# Reading the interface of a minibinder against a Campylobacter ATP-grasp protein

The starting design is a 90-residue minibinder that lays one of its strands alongside a strand of its target, an ATP-grasp fold RimK-type domain-containing protein from Campylobacter. All structures and binding outcomes here are computed, not measured.

Target sequence, possibly one domain of the protein: MLLIATCKAYKEGNAALKNLQKRLENLHFQCELKAWQEINVKNLASNTLILPLAVWDYSLEYANFLHFLNELEKKKIHILNPSEILKMNADKSYLKILEKANLPIIPSVIFKQNELFDLNQIPFEKAVIKPLVGQSGNGVRFLEQKTPTKAEFPHGALIQPFIESVEELGEFCLIFFGGKFAYAIHRQTQKDWRANSNYGVKISPLKNPHKAYINLALKALKALNSSNLLYARVDLLPQKNGDAFINEVELIEPSLYFDFCENSLDEFIKNLLPFYQKANC

Starting binder: MELTRQEAADFLVELIEASAPELEFNLGEKKGPEMPQVAARNPDGDVIYFFLPLAAVQAIYDAKEAGASDEDLVRRKDEAQEEYRTAPGY

In the binder's second strand, V47 and Y49 form backbone hydrogen bonds with target I203 and V201. Beside them, binder D46 makes a salt bridge with target K202, and binder F50 rests on target Y199 and G200. Binder S19 and E22 hold target R194, while the binder loop from K30 to M35 runs across target Y10, W56, D57, L60 and N138. Near the binder's C-terminus, T86 and A87 meet a hydrophobic patch formed by target V128, V140, F142 and F162.

Each variant is built on, and compared with, the parent sequence, meaning the best design so far. Changes always refer to binder residues.

## 1. A87→L

Where does A87→L land relative to the parent sequence?

Prediction: On par, so the parent stays.

Alanine touches target G137 and V140. Leucine reaches target V128, V140, R141 and F142, and binder D78 meets target S197. A larger nonpolar side chain seems suited to this patch, but the added contacts bring no clear benefit.

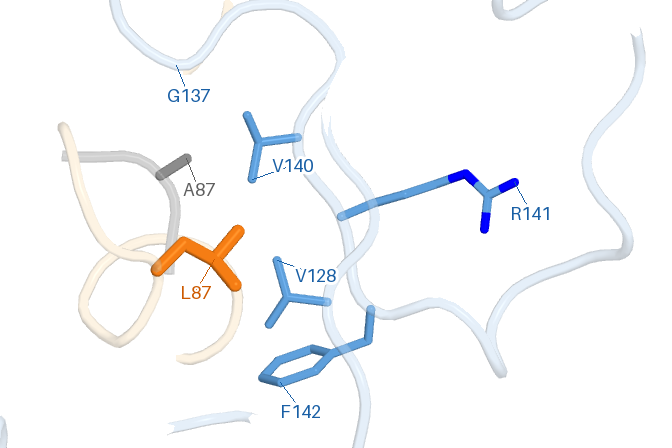
A87→L, with the old side chain gray, the new one orange, and target V128, G137, V140, R141 and F142 blue. Dashes in these pictures mark polar contacts in a single prediction; the text follows the consensus of the predictions, so the two can differ.

## 2. A20→E + I48→T

What impact is A20→E + I48→T expected to have on binding strength?

Prediction: It decreases sharply, and both changes are dropped.

In the parent, binder A20 grazes target R194, and binder I48 lies against target Q190, G200 and K202. The variant cannot be placed reliably on the target, so its contacts are unknown. Threonine may remove useful nonpolar surface, or glutamate may fit poorly where alanine sat.

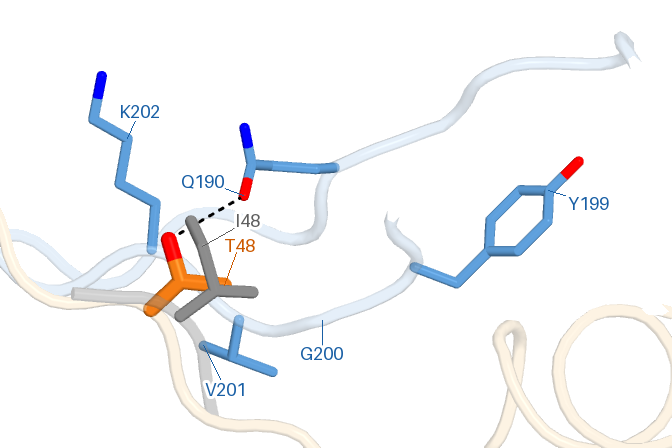
I48→T beside target Q190, Y199, G200, V201 and K202.

## 3. K30→I + V47→Y

How does K30→I + V47→Y look for modelled binding?

Prediction: Poor; binding deteriorates, and the parent stays.

Position 30 still touches target Y10. Tyrosine at 47 keeps valine's backbone bond to target I203 and its contact with target F260, and binder E29 even gains a hydrogen bond to target N14. These contacts do not explain the decline.

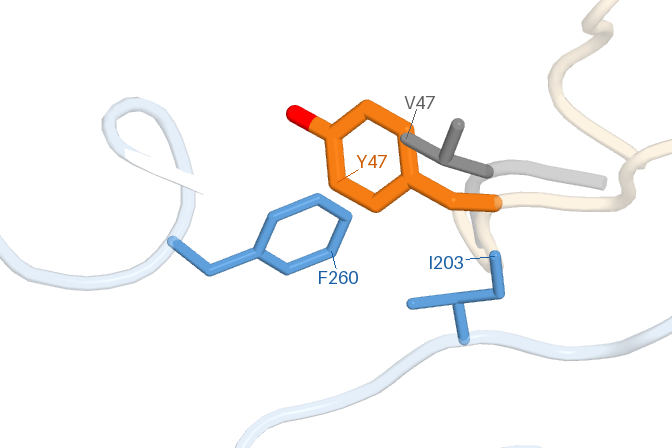
V47→Y with target I203 and F260.

## 4. I48→L + Y49→E

Which is expected to bind more tightly, I48→L + Y49→E or the parent sequence?

Prediction: The variant, which becomes the new parent.

Leucine at 48 stays against target K202 but trades target Q190 and G200 for Y199. Glutamate at 49 preserves the backbone bond to target V201 and the contact with I203, while giving up F260. Binder D78 also meets target S197. Leucine's different branching may fit the target's tyrosine ring better, though the paired changes cannot be credited separately.

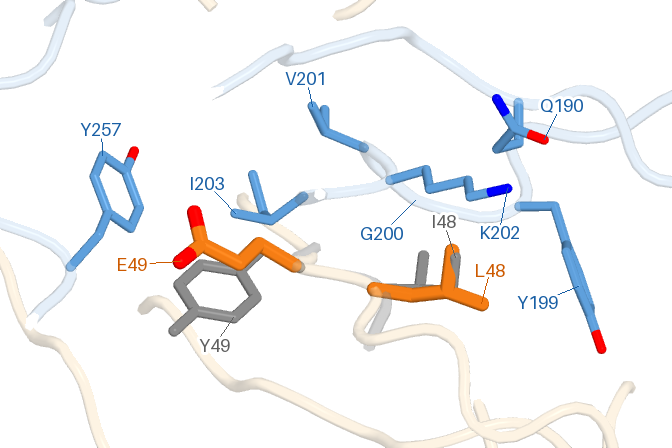
I48→L + Y49→E along target Y199 to I203, with Q190 and Y257.

## 5. D46→Q

How does computed binding shift, if at all, with D46→Q?

Prediction: It shifts steeply downward, and D46 is retained.

Glutamine still touches target K202 but, being neutral, cannot form aspartate's salt bridge. The binder moves, and its E22 loses a hydrogen bond to target Y199. New bonds to target N14 and N198 do not compensate, suggesting that the charge pair anchors the strand.

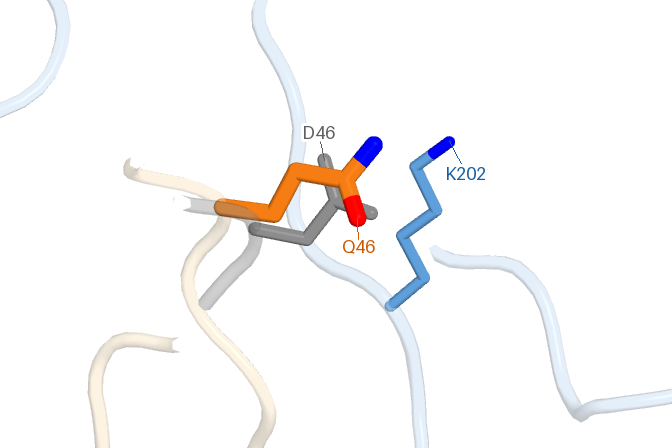
D46→Q next to target K202.

## 6. A87→F

Is A87→F predicted to bind more tightly than the parent sequence?

Prediction: Yes, more tightly, and the change is carried forward.

In this parent, A87 has no consistent partner. Phenylalanine reaches target V128 and F162. Since leucine made no clear difference in the earlier parent, a flat aromatic ring may suit this patch better than nonpolar bulk alone.

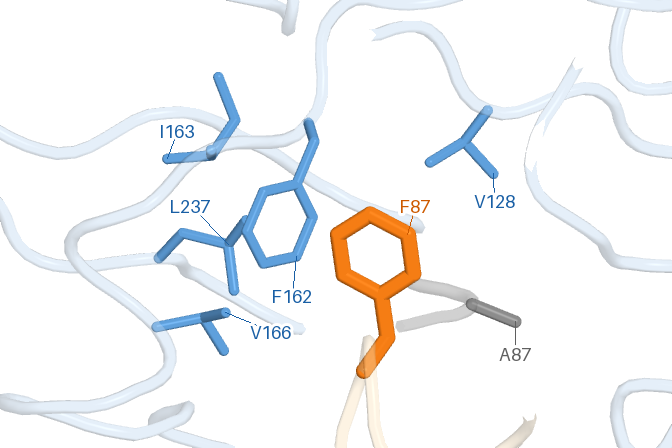
A87→F near target V128, F162 and V166, with the old binder laid onto the new pose.

## 7. E34→I

Where does E34→I rank against the parent sequence?

Prediction: Below it, so E34 stays.

Glutamate touches target L60, and isoleucine adds target D57, Q135 and N138. However, binder K31 loses its hydrogen bond to target S255, and binder P33 and P88 leave target D57 and V201, respectively. A branched nonpolar residue may unsettle the loop in these largely polar surroundings.

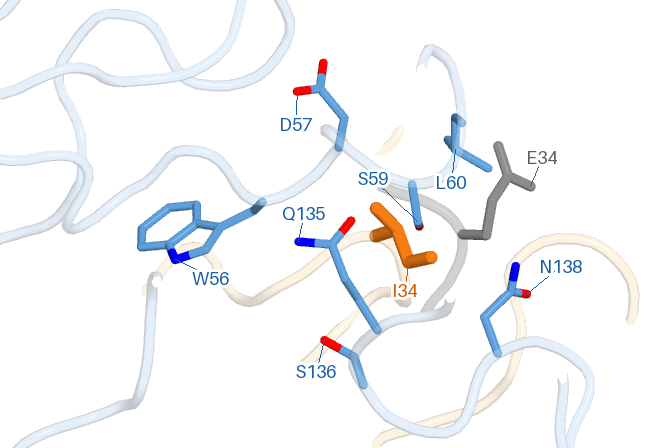
E34→I among target D57, L60, Q135 and N138, with the old binder superimposed on the new pose.

## 8. R5→Y + F51→K

What does R5→Y + F51→K do to modelled binding strength?

Prediction: Strength increases, and both changes enter the parent sequence.

Tyrosine in the binder's first helix covers target A9 and Y10, as arginine did. On the binder strand, lysine replaces phenylalanine's contact with target V201 by a hydrogen bond to the backbone of target S136. Binder M35 also reaches target N138. Aromatic packing, the new polar bond or both could account for the gain.

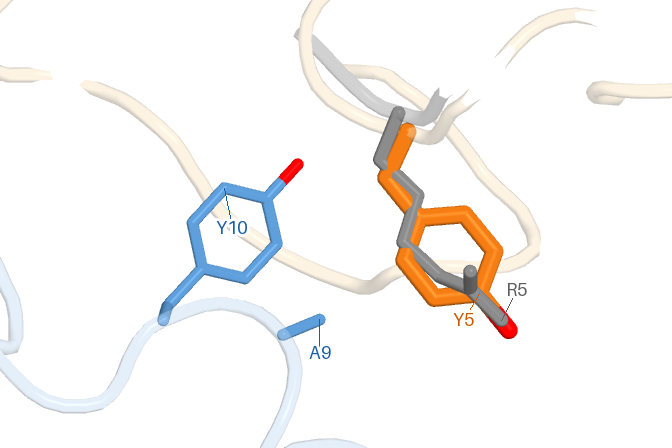
R5→Y beside target A9 and Y10.

## 9. T86→P

How does T86→P look for computed binding?

Prediction: Unremarkable, with binding about the same; T86 stays.

Threonine in this loop leans on target F142 and F162, whereas proline only brushes target T189, N198 and V201. Binder E34 and R85 also shed contacts. The threonine's packing therefore appears dispensable.

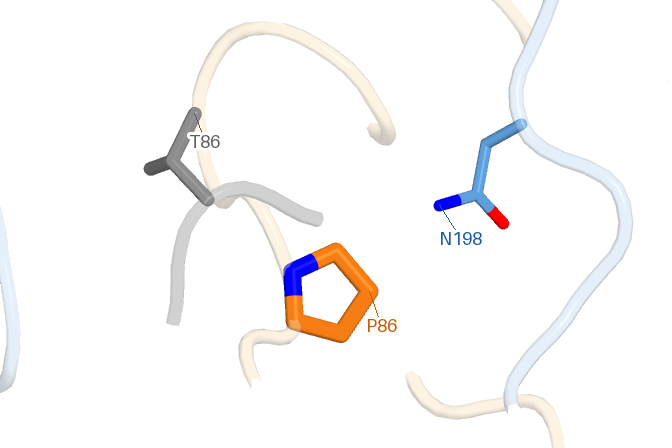
T86→P near target N198, with the old binder overlaid on the new pose.

## 10. E49→L

Between E49→L and the parent sequence, which has the tighter predicted binding?

Prediction: Neither; they look equivalent, and E49 stays.

Both residues bond to the backbone of target V201 and touch target I203. Elsewhere, binder E82 gains a salt bridge with target K191, while binder T86 leaves target F162. Position 49 seems to work mainly through its backbone, whether the side chain is charged or nonpolar.

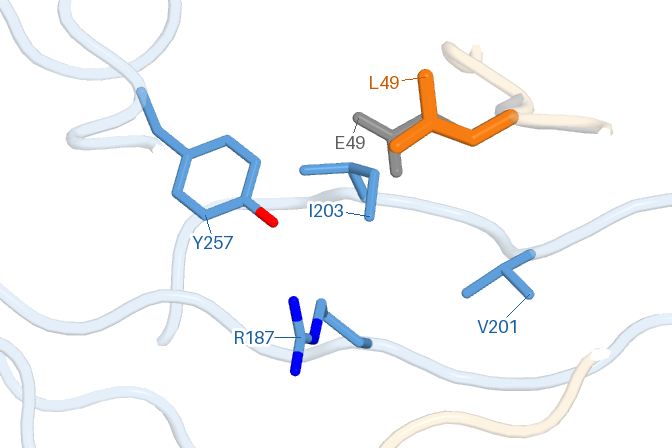
E49→L with target R187, V201, I203 and Y257.

## 11. E22→R

Which way, if any, does E22→R move modelled binding?

Prediction: Downward, so E22 is kept.

Glutamate forms a salt bridge with target R194 and a hydrogen bond with target Y199. Arginine finds no lasting partner, plausibly because the target's arginine repels it. The loss spreads: binder S19 releases target R194, and binder L23 and L48 come off target Y199.

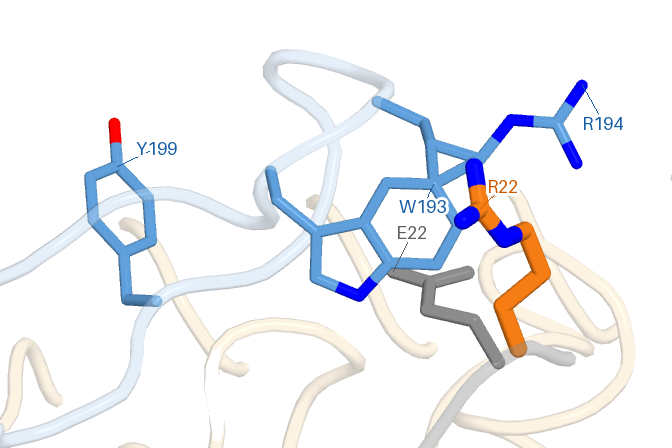
E22→R near target W193, R194 and Y199.

## 12. S19→H + E49→K

Is S19→H + E49→K expected to bind more tightly than the parent sequence?

Prediction: No, about as tightly, and neither change is kept.

Histidine retains serine's backbone hydrogen bond to target R194. Lysine retains glutamate's pairing with target V201 and contact with I203. Both bonds use the binder's main chain, which probably explains why even a charge reversal at 49 is tolerated.

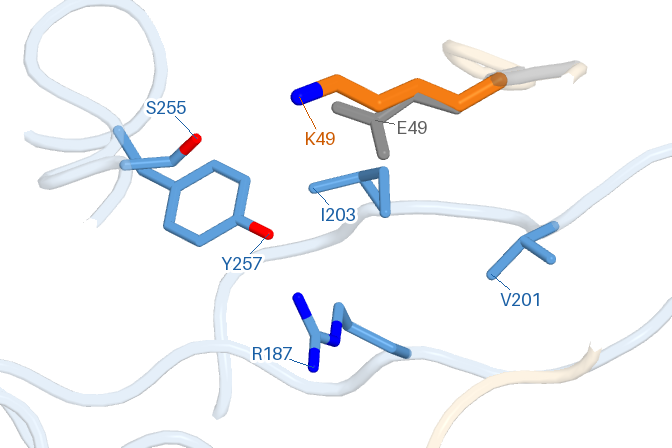
E49→K with target R187, V201, I203, S255 and Y257.

## 13. G32→I

Where does G32→I fall relative to the parent sequence?

Prediction: Level with it, so G32 stays.

Glycine skims target Y10, W56 and S136, while isoleucine settles against the latter two. Its binder neighbour K31, however, loses the hydrogen bond to target S255. Gains and losses around the loop may cancel.

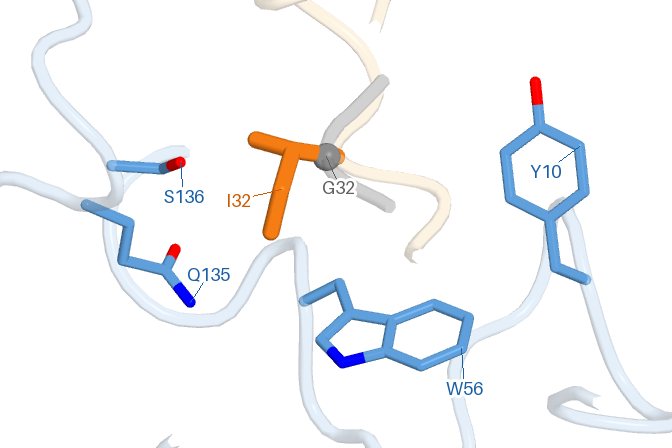
G32→I among target Y10, W56, Q135 and S136.

## 14. G28→D + E49→Y

How does G28→D + E49→Y affect computed binding strength?

Prediction: It is essentially unaffected, and the parent stays.

Glycine at 28 pairs backbone to backbone with target A15. Aspartate also bonds to that backbone and touches target N14 and A15. Tyrosine at 49 keeps the strand contacts and adds target Y257, again suggesting that this side chain matters little.

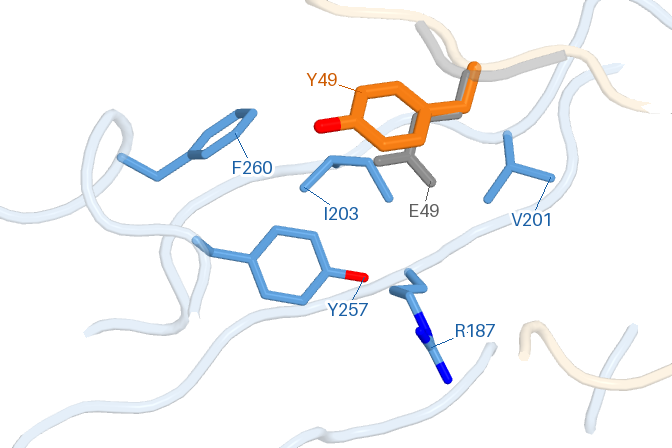
E49→Y beside target V201, I203, Y257 and F260.

## 15. G32→I + Y84→H

What is the modelled outlook for binding with G32→I + Y84→H?

Prediction: Little changes, and neither substitution is carried forward.

Isoleucine again firms up glycine's light contact with target W56 and S136, and binder K31 again loses its bond to target S255. In the binder's third helix, Y84 only grazes target S136 and G137, so histidine's lack of a stable contact probably costs little.

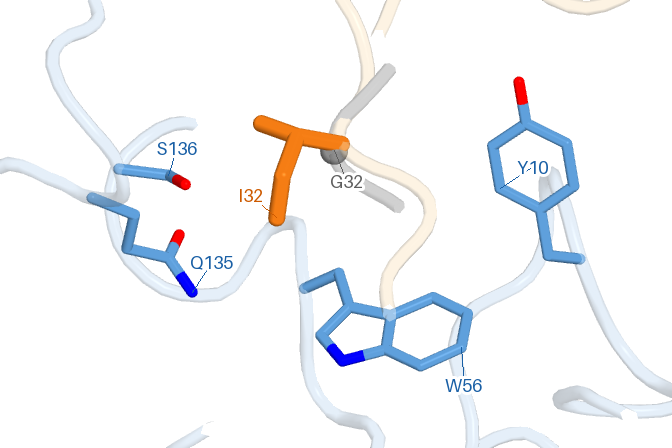
G32→I with target Y10, W56, Q135 and S136.

## 16. K31→N + L48→Q

Which is computed to hold the target more tightly, K31→N + L48→Q or the parent sequence?

Prediction: The parent does, and it is retained.

Asparagine bonds to target S136, replacing lysine's contact with target W56 and bond to S255. Glutamine bonds to the backbone of target G200 but gives up leucine's packing against target Y199 and K202. Binder E22 and L23 also lose target Y199. The new hydrogen bonds apparently cannot repay these losses, though either change could be responsible.

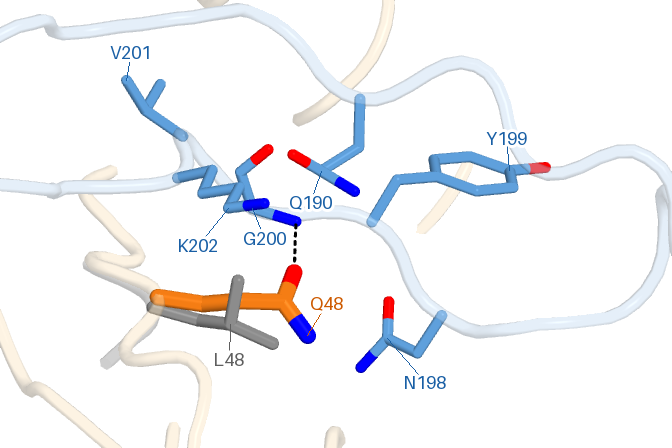
L48→Q near target Q190, Y199, G200 and K202.

## 17. F50→T

Does F50→T shift the expected binding, and in which direction?

Prediction: It shifts far downward, and F50 stays.

Phenylalanine covers target Y199 and G200, whereas the small, polar threonine scarcely reaches G200. The binder repositions, and its S19 and E22 lose their bonds to target R194. The ring likely braces both the strand and this adjoining polar site.

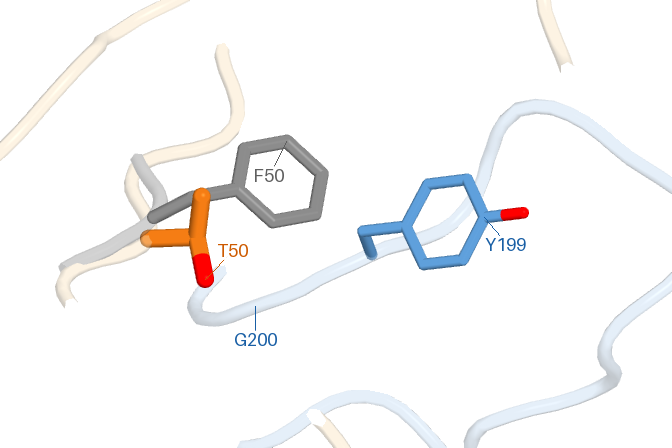
F50→T beside target Y199 and G200.

## What the target wants from a binder

The best design overall is variant 8, which carries R5→Y + I48→L + Y49→E + F51→K + A87→F. It ranks far above the start, and its interface is predicted with confidence.

Its sequence: MELTYQEAADFLVELIEASAPELEFNLGEKKGPEMPQVAARNPDGDVLEFKLPLAAVQAIYDAKEAGASDEDLVRRKDEAQEEYRTFPGY

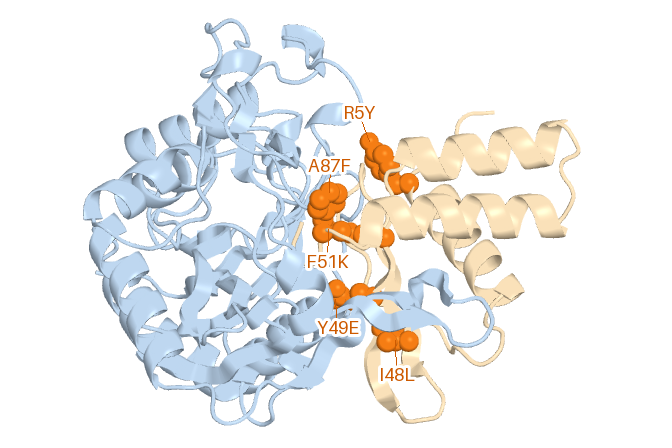
The whole final complex, with the target pale blue, the binder pale orange, and side chains that differ from the start as orange spheres.

The predictions favor a binder strand that pairs with target V201 and I203 through the backbone at positions 49 and 47. Around that pairing, they favor an acid at 46 for target K202, and leucine at 48 and a large aromatic at 50 for target Y199. Farther out, they favor an acid at binder position 22 for target R194 and phenylalanine at 87 for the hydrophobic patch around target V128. Binder Y5 and K51 are supported only as a pair, and L48 was never tested alone. Binder position 49 accepts acidic, basic and nonpolar side chains, and the changes tried at 19, 28, 32, 84 and 86 make little difference.

The predictions disfavor neutralizing binder D46, reversing the charge of E22, shrinking F50 or placing isoleucine at 34. They also disfavor K30→I + V47→Y and both pairs that put a polar residue at 48. In these models, preserving the two acidic anchors and the packing around target Y199 appears to matter more than simply adding contacts.